A histidine sits on the loop just past one of this target's helices, with a leucine and an isoleucine nearby, so the site offers both hydrogen bonding and nonpolar surface. The target is a protein kinase domain-containing protein from leotiomyceta, possibly just one domain of it, and the binder was a 91-residue minibinder. All structures and binding outcomes here are computational predictions, not measured results.

Target sequence: MEICETSEAFIEEDDDLVFDHTKVILKGADDEFSYAQTNSREHPITQIDVNSLDISRIPADHIWPLADPTFTRAPDPLPSTSYLKRPSLLYYEDTQDASEYSRQILTEIEACEILRRNPHPNIAQYLGCVVKEERTSTRVSEKERN

Starting binder: MEKFTEKEIKKIIEEADEELESFLKSVLEKYGIDIFYVDFEAYLEDDDELVVVFRVPLKKSSEIDDDFTDDDLKEDDDDLAIIFRYRKKKQ

Computed backbone of the complex, before any changes:
């Protein structure tokens, strides 16, 4: 398991922003993600001791929506010139609704499918989504348009 | 040999911004998908290709409760990324 995202969180005290904690997102095998918090500020992400963190697993169904059969599937293997988009999980701790992330991803896929059906000569082509265990994960577009 | 001038680049970016906004509204609005703002960057590749990358936050209109914050938009890798490319080929 390795750290893939960090960000500092602040709270407001008397009209000032005051450091509260560092958010840590960890990636394990098969796109399994976890969340932790730490008081550490000083070091690059590589200096944080993963074994000292109180790690909470993020359930896959809080992030990845079920794939609809109508979704365009990205090629396998992915073209070497692909642009891959993965969600940022840094705001996971701020969600009030377990399905908020998955709804946002569905909205993006829906928009990509609409744009795929309504091409624009200057807009890079959407190639589809990656599906793992019946859930979507990565949206893929061409890096260059010919 | 033709290269993009600063004036040409500025005009292209302004027209792309307007075209993108018009296009996205014309295509997405009827499906109840709103856009919040458009952020962009532009750069030259190979001296003769202008690349403009727009990042467009999306939300279904039915799910908007005005709980929008700048943090949700600043770090949102979930933005729709729209890439415009322009090449100066005519001599």
């Amino acid at each position: 398991m390795e750290i893939c995202e960090t960000s500092e969180a602040f709270i407001e005290e008397d009209d000032d922003l005051v450091f509260d904690h560092t958010k840590v997102i960890l990636k394990g095998a098969d796109d399994e993600f976890s969340y932790a918090q730490t008081n550490s500020r000083e070091h690059p992400i590589t200096q944080i001791d993963v074994n000292s963190l109180d790690i909470s697993r993020i359930p896959a169904d809080h992030i990845w929506p079920l794939a609809d059969p109508t979704f365009t599937r990205a090629p396998d293997p992915l073209p070497s010139t692909s642009y891959l988009k993965r969600p940022s999980l840094l705001y996971y701790e701020d969600t009030q609704d377990a399905s908020e992330y998955s709804r946002q991803i569905l909205t993006e896929i829906e928009a990509c499918e609409i744009l795929r059906r309504n091409p624009h000569p200057n807009i890079a082509q959407y190639l589809g989504c990656v599906v793992k265990e019946e859930r979507t994960s990565t949206r893929v577009s061409e890096k260059e348009r010919n | 040999m033709e290269k993009f001038t600063e004036k040409e680049i500025k005009k292209i970016i302004e027209e792309a911004d307007e075209e993108l906004e018009s296009f996205l509204k014309s295509v997405l609005e009827k499906y109840g998908i709103d856009i919040f703002y458009v952020d962009f960057e532009a750069y030259l590749e190979d001296d003769d290709e202008l690349v403009v990358v727009f990042r467009v936050p999306l939300k279904k209109s039915s799910e908007i409760d005005d709980d929008f914050t700048d943090d949700d938009l600043k770090e949102d890798d979930d933005d729709l990324a729209i890439i415009f490319r322009y090449r100066k080929k005519k001599q």

At the start, the binder's first helix lay against target I114, L115 and that histidine, H120, while its fourth strand ran along target N122 to A124. Each round edited the incumbent, meaning the best design so far.

## Round 1: F23N

F23N scored far below the starting design. The phenylalanine, on the binder's first helix, had rested against target L115, H120 and I123; with asparagine, the model could not place the binder reliably. A small polar amide probably could not cover that largely nonpolar patch.

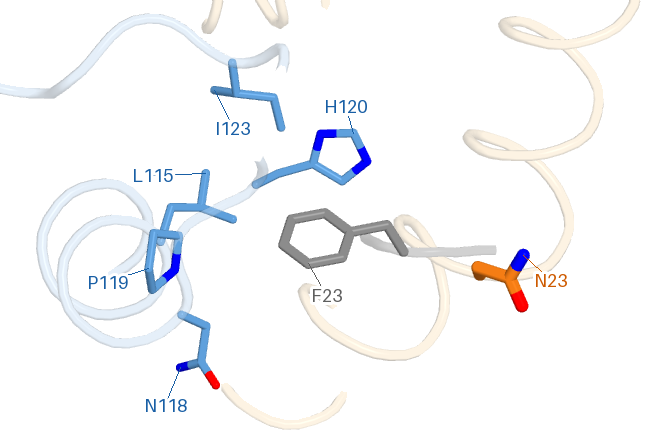
F23N laid onto the earlier pose near target L115, H120 and I123, with the old side chain gray, the new one orange and target residues blue. Each close-up shows one of several predicted models, with close polar atoms joined by dashes; the text follows the consensus of the predictions, so the two can differ.

## Round 2: E75Q, D78E, R85S

The predicted effect of E75Q, D78E and R85S was negative. The two loop edits gave up contacts with target Y91 and Q104. On the fourth strand, serine only grazed target N122 and E144, where arginine had been well engaged. The binder also shifted, and the cost could not be assigned to one edit.

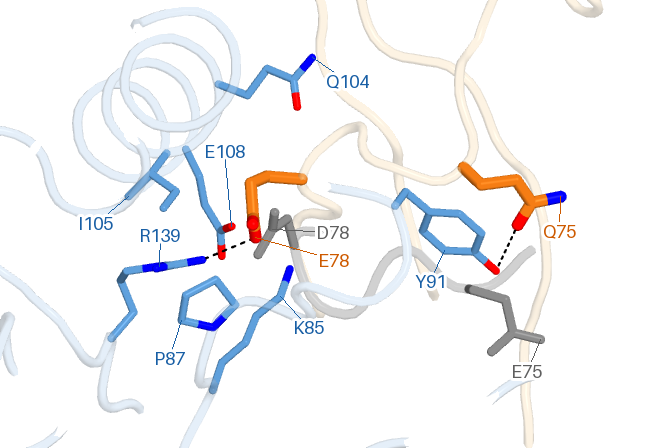
D78E and E75Q, with target K85, Y91, Q104 and E108.

## Round 3: R85F

R85F came out ahead in the prediction and became the incumbent. Arginine's hydrogen bonds to target N122 and K143 gave way to a ring lying against target Y83 and A124. The binder shifted, bringing its L20 against target I123 and its L80 against target Q104. Burying nonpolar surface plausibly outweighed the lost polar contacts.

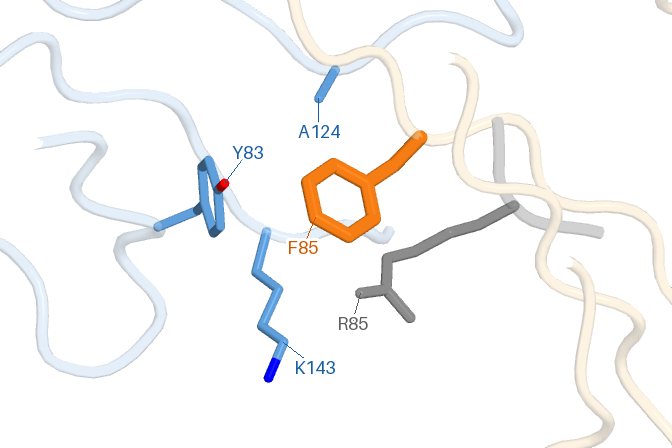
R85F, with the old binder laid onto the new pose, beside target Y83, A124 and K143.

## Round 4: K59N, K60Y

Together, K59N and K60Y scored far below the incumbent. On the third strand, N59 gained contact with target Q104, but Y60 lost lysine's contact with target T107 and its salt bridge to target E110. The bridge from binder E63 to target R103 also disappeared. Losing those charge pairs may have contributed.

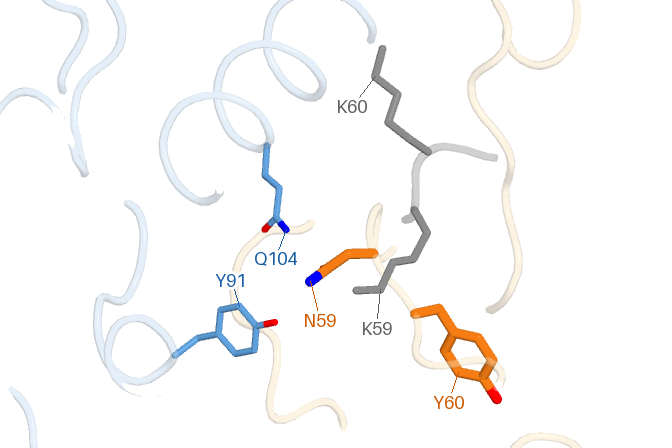
K59N and K60Y, with the old binder laid onto the new pose, near target Y91 and Q104.

## Round 5: Y31R, K60S, E63N

Y31R, K60S and E63N had a large negative predicted effect, leaving no dependable pose. Binder Y31 had leaned on target I114, while K60 and E63 had paired with target E110 and R103. Neutral serine and asparagine cannot form salt bridges, though the three edits were not separated.

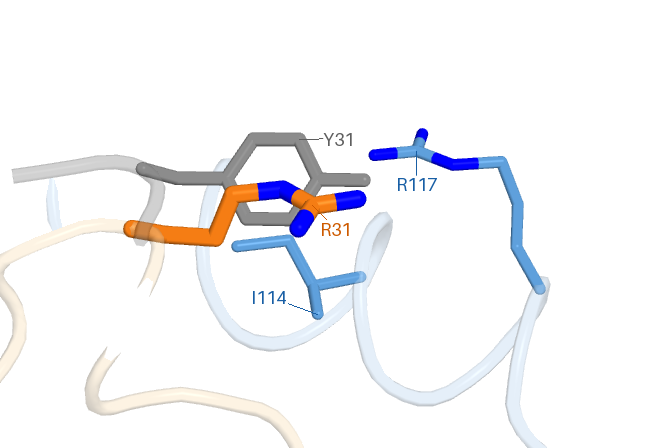
Y31R, with target I114 and R117.

## Round 6: I33M, L80A

I33M with L80A scored about level with the incumbent and was not kept. Methionine, also nonpolar, preserved the first strand's contact with target E110 and A111. Alanine lost target Y101 but reached T107 and still met Q104, suggesting that position 80 needed little bulk.

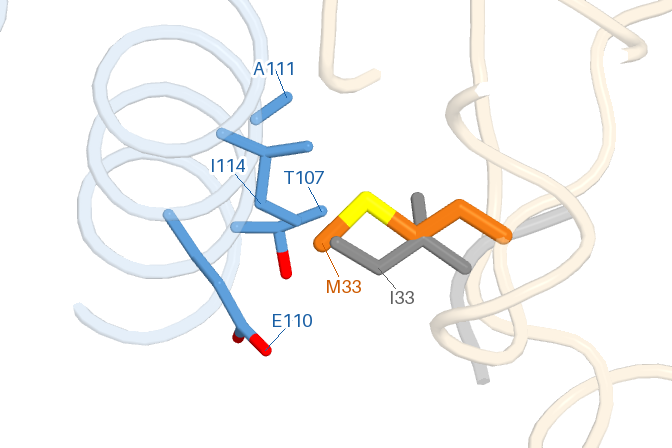
I33M, with target T107, E110, A111 and I114.

## Round 7: L80F, Y86F, R87F

The predicted effect of L80F, Y86F and R87F was roughly neutral, so the incumbent stayed. On the fourth strand, F80 added contact with target P87, while F86 drew away from target N122. F87 traded arginine's hydrogen bonds for contact with target R145. Gains and losses may have cancelled.

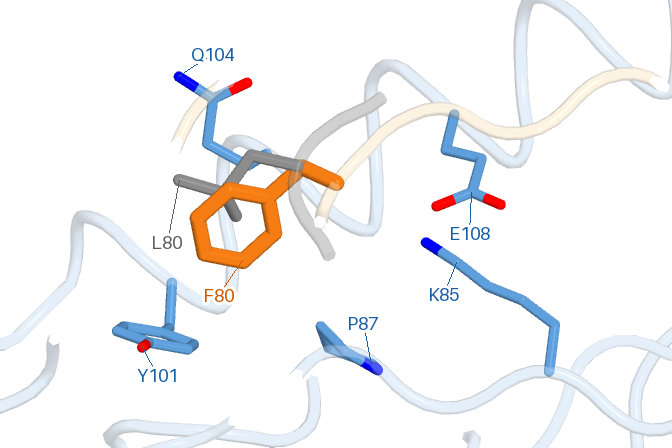
L80F, with target P87, Y101 and Q104.

## Round 8: I33M, F85L, R87K

I33M, F85L and R87K came out behind in the prediction. M33 and L85 kept their predecessors' partners and added some, but K87 only brushed target K143 to R145, and binder E63 lost its salt bridge. Since I33M had been tolerated in round 6, the fourth-strand edits were the likelier cause.

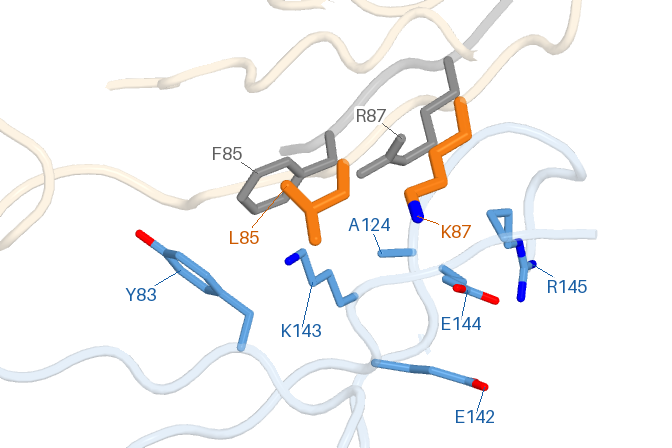
F85L and R87K, with target Y83, A124 and E142 to R145.

## Round 9: Y31E, Y86V, R87P

Y31E, Y86V and R87P scored above the incumbent, and all three were carried forward. E31 still lay against target I114, whereas V86 and P87 let go of the target. Elsewhere, binder E49 gained a salt bridge to target R145, and binder L58 met target T107. The edited residues' own contacts did not explain the improvement.

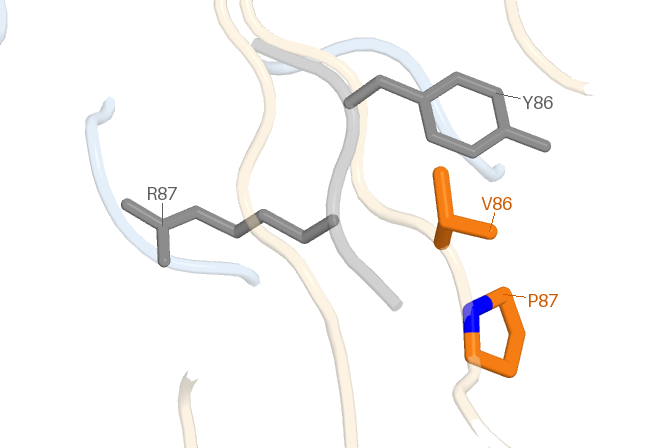
R87P and Y86V, with the old binder laid onto the new pose and no target residue close enough to draw.

## Round 10: E49W, K59I

E49W and K59I left the prediction essentially unchanged and were dropped. On the third strand, tryptophan replaced the salt bridge to target R145 with packing against it, an arrangement that can suit an aromatic ring. Isoleucine gave up only a faint contact with target Q104.

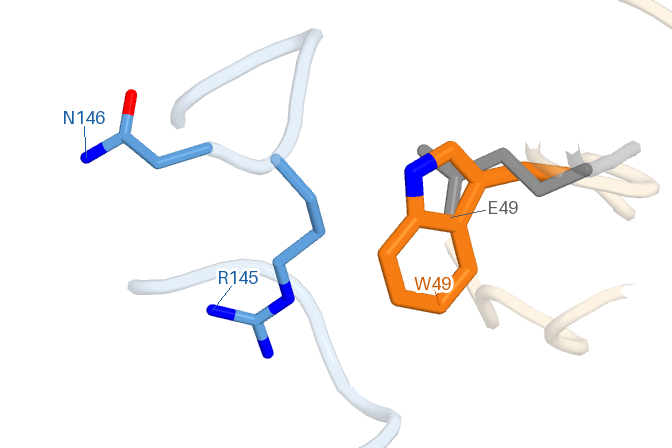
E49W, with target R145 and N146.

## Round 11: K59A, D77K

With K59A and D77K, the design scored about even with the incumbent, which remained. Position 59 stayed marginal. In the loop, K77 kept aspartate's contact with target Y91 and added Q104, but formed no salt bridge.

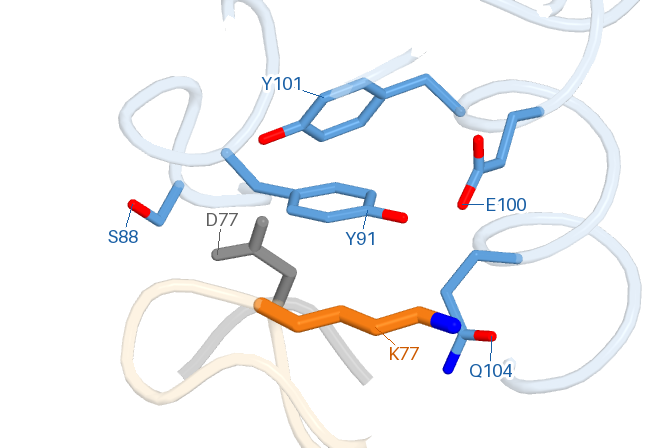
D77K, with target Y91, E100, Y101 and Q104.

## Round 12: L28I, E31L

L28I and E31L came out far behind in the prediction, with no trustworthy placement of the binder. Binder L28 had covered target A111 and I114, and E31 had also met I114. Isoleucine branches close to the backbone and may have fitted poorly in the binder's helix, but neither edit was tested alone.

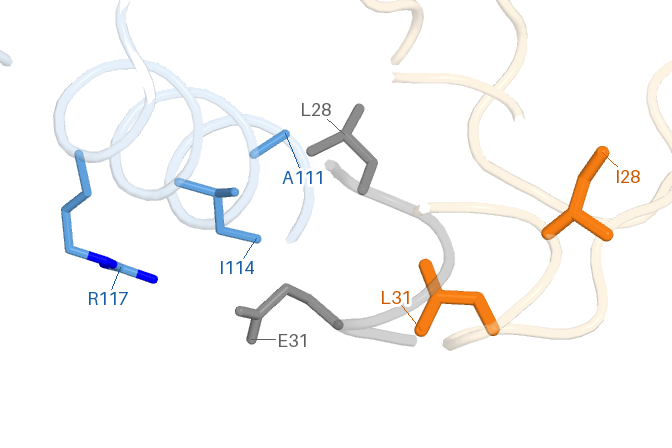
E31L and L28I laid onto the earlier pose, near target A111, I114 and R117.

## Round 13: I33H, F84S

For I33H with F84S, the predicted effect was strongly negative. Histidine only skimmed target T107, E110 and A111, where isoleucine had sat snugly. Serine lost the phenylalanine's hold on target H120 and I123 and hardly reached N122. Both edits put polar groups where nonpolar packing had been, a plausible cause.

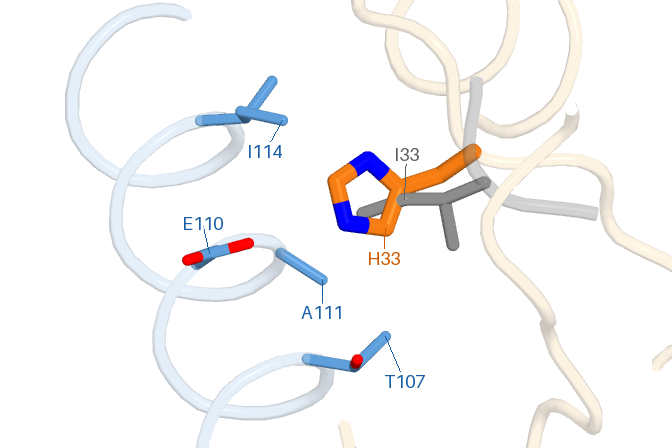
I33H, with target T107, E110, A111 and I114.

## Round 14: F23M, I33A

F23M plus I33A scored far below the incumbent. The binder adopted a different pose, in which position 23 had left target H120 and I123, and position 33 had left the target helix. Both replacements were nonpolar, so size and shape apparently mattered too.

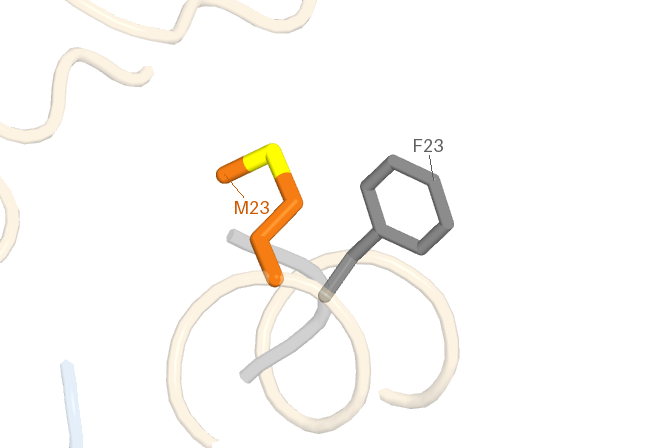
F23M, with the old binder laid onto the new pose and no target residue near enough to draw.

## Round 15: F23L, I33E, R55A

F23L, I33E and R55A fell far behind in the prediction, and the pose was uncertain. R55A removed a positive charge near target K85, which might have helped. However, F23L took the ring away from target H120 and I123, and I33E put an acid where isoleucine had touched target E110, possibly causing repulsion.

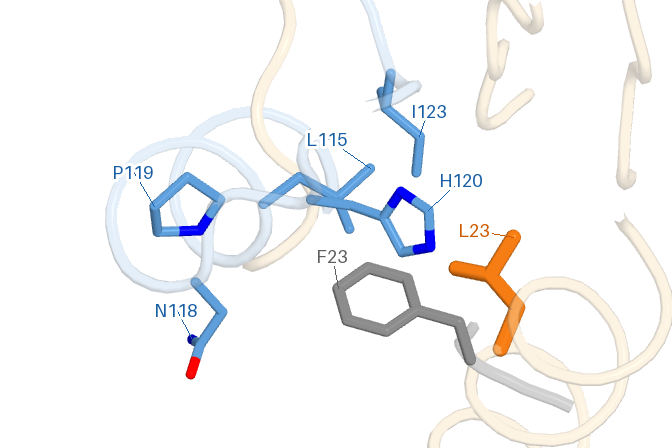
F23L laid onto the earlier pose, near target L115, H120 and I123.

## Round 16: D47N, D77R

D47N and D77R had a positive predicted effect, and both joined the incumbent. Loop position 47 had no lasting target contact before or after. R77 kept target Y91, added Y101 and formed a salt bridge with E100, which lysine had not done in round 11. Arginine's long, flat-ended side chain suits aromatic and acidic neighbours, making it the likelier contributor, though it was not isolated.

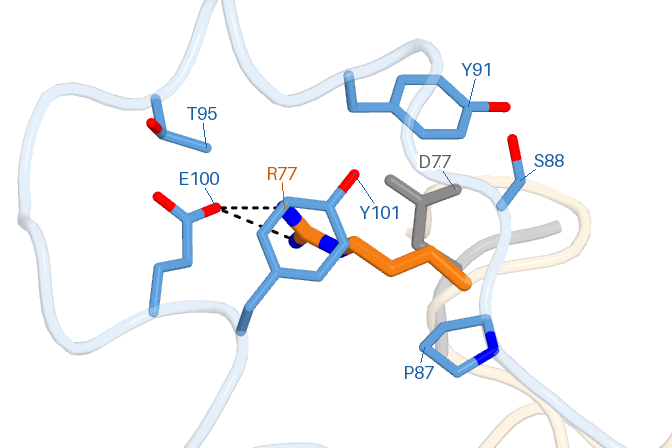
D77R, with target Y91, T95, E100 and Y101.

## Round 17: E31V, I83M

E31V and I83M scored below the incumbent. V31 still touched target I114. M83 kept the backbone hydrogen bond to target A124 and the contact with target Y83, but traded packing against A124 for K143. These modest changes did not clearly explain the decline.

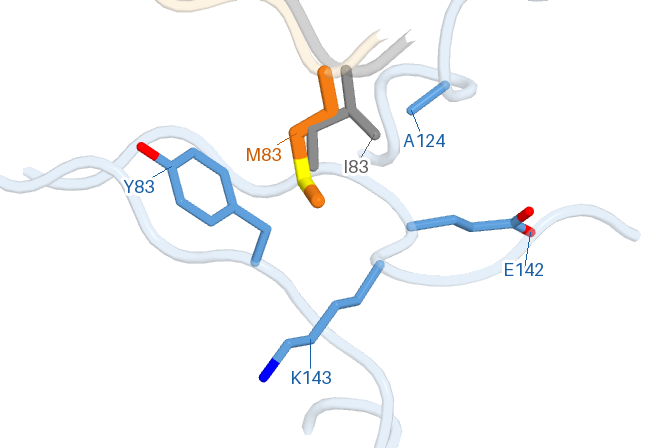
I83M, with target Y83, A124, E142 and K143.

## Round 18: E49D, L80R

The predicted effect of E49D and L80R was large and negative. The shorter aspartate lost the salt bridge to target R145. Leucine had lain loosely by target A111, C112 and L115; arginine instead made a backbone hydrogen bond with target K85. The binder shifted, and its I83 lost the backbone pairing with target A124. A long charged side chain may have displaced the strand.

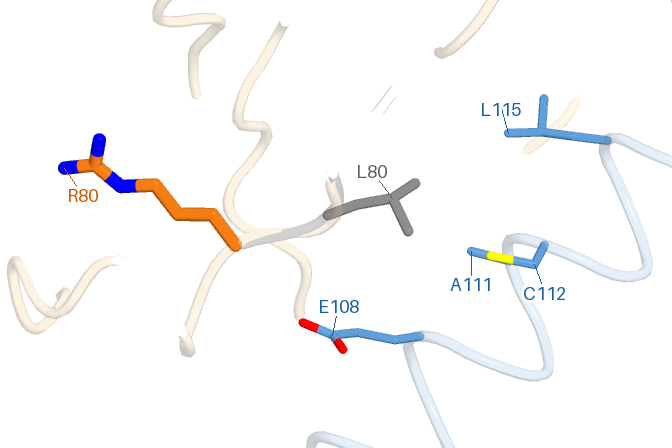
L80R, with target E108, A111, C112 and L115.

## Round 19: F85N

F85N came out behind in the prediction. The backbone hydrogen bonds to target N122 survived, but the ring's contacts with target A124 and K143 to R145 vanished, along with a hydrogen bond to R145. As in round 3, nonpolar bulk appeared useful here.

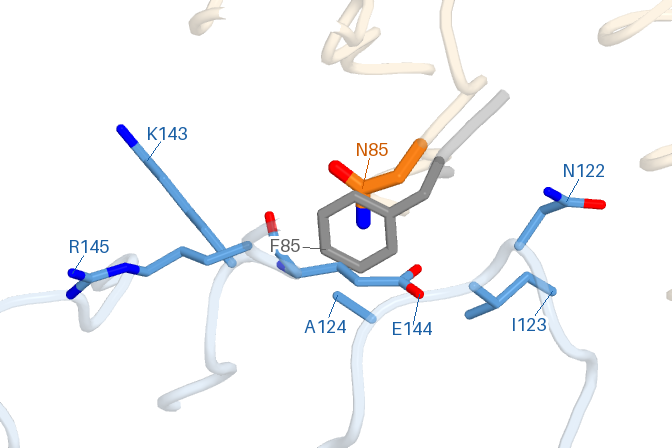
F85N, with target N122 to A124 and K143 to R145.

## The final design

The best design was that of round 16, carrying Y31E, D47N, D77R, R85F, Y86V and R87P. It scored far above the start, with a confidently predicted interface.

Final binder: MEKFTEKEIKKIIEEADEELESFLKSVLEKEGIDIFYVDFEAYLEDNDELVVVFRVPLKKSSEIDDDFTDDDLKEDRDDLAIIFFVPKKKQ

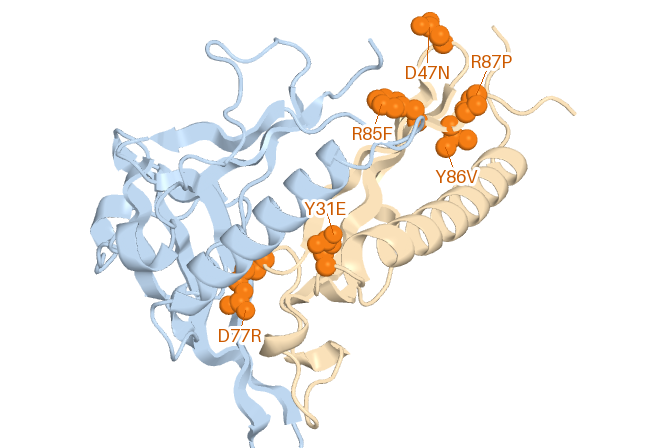
The whole final complex, with the target pale blue, the binder pale orange and side chains that differ from the start as orange spheres.

## What this target wants

The predictions favored a nonpolar core: binder F23 and F84 against target H120 and I123, with L28 and I33 on the target helix around A111. Position 33 tolerated methionine. They also favored backbone pairing from binder I83 and F85 to target A124 and N122, with an aromatic ring at 85. Around the edge, the best design matched charges, pairing binder K60, E63 and R77 with target E110, R103 and E100. Binder positions 59, 86 and 87 appeared more forgiving.

The predictions argued against replacing F23, putting small or polar residues at 33, 84 or 85, removing the charge at 60, or placing arginine at 80. Only the effects of F23N, R85F and F85N were isolated, so the other preferences are inferences from combined edits.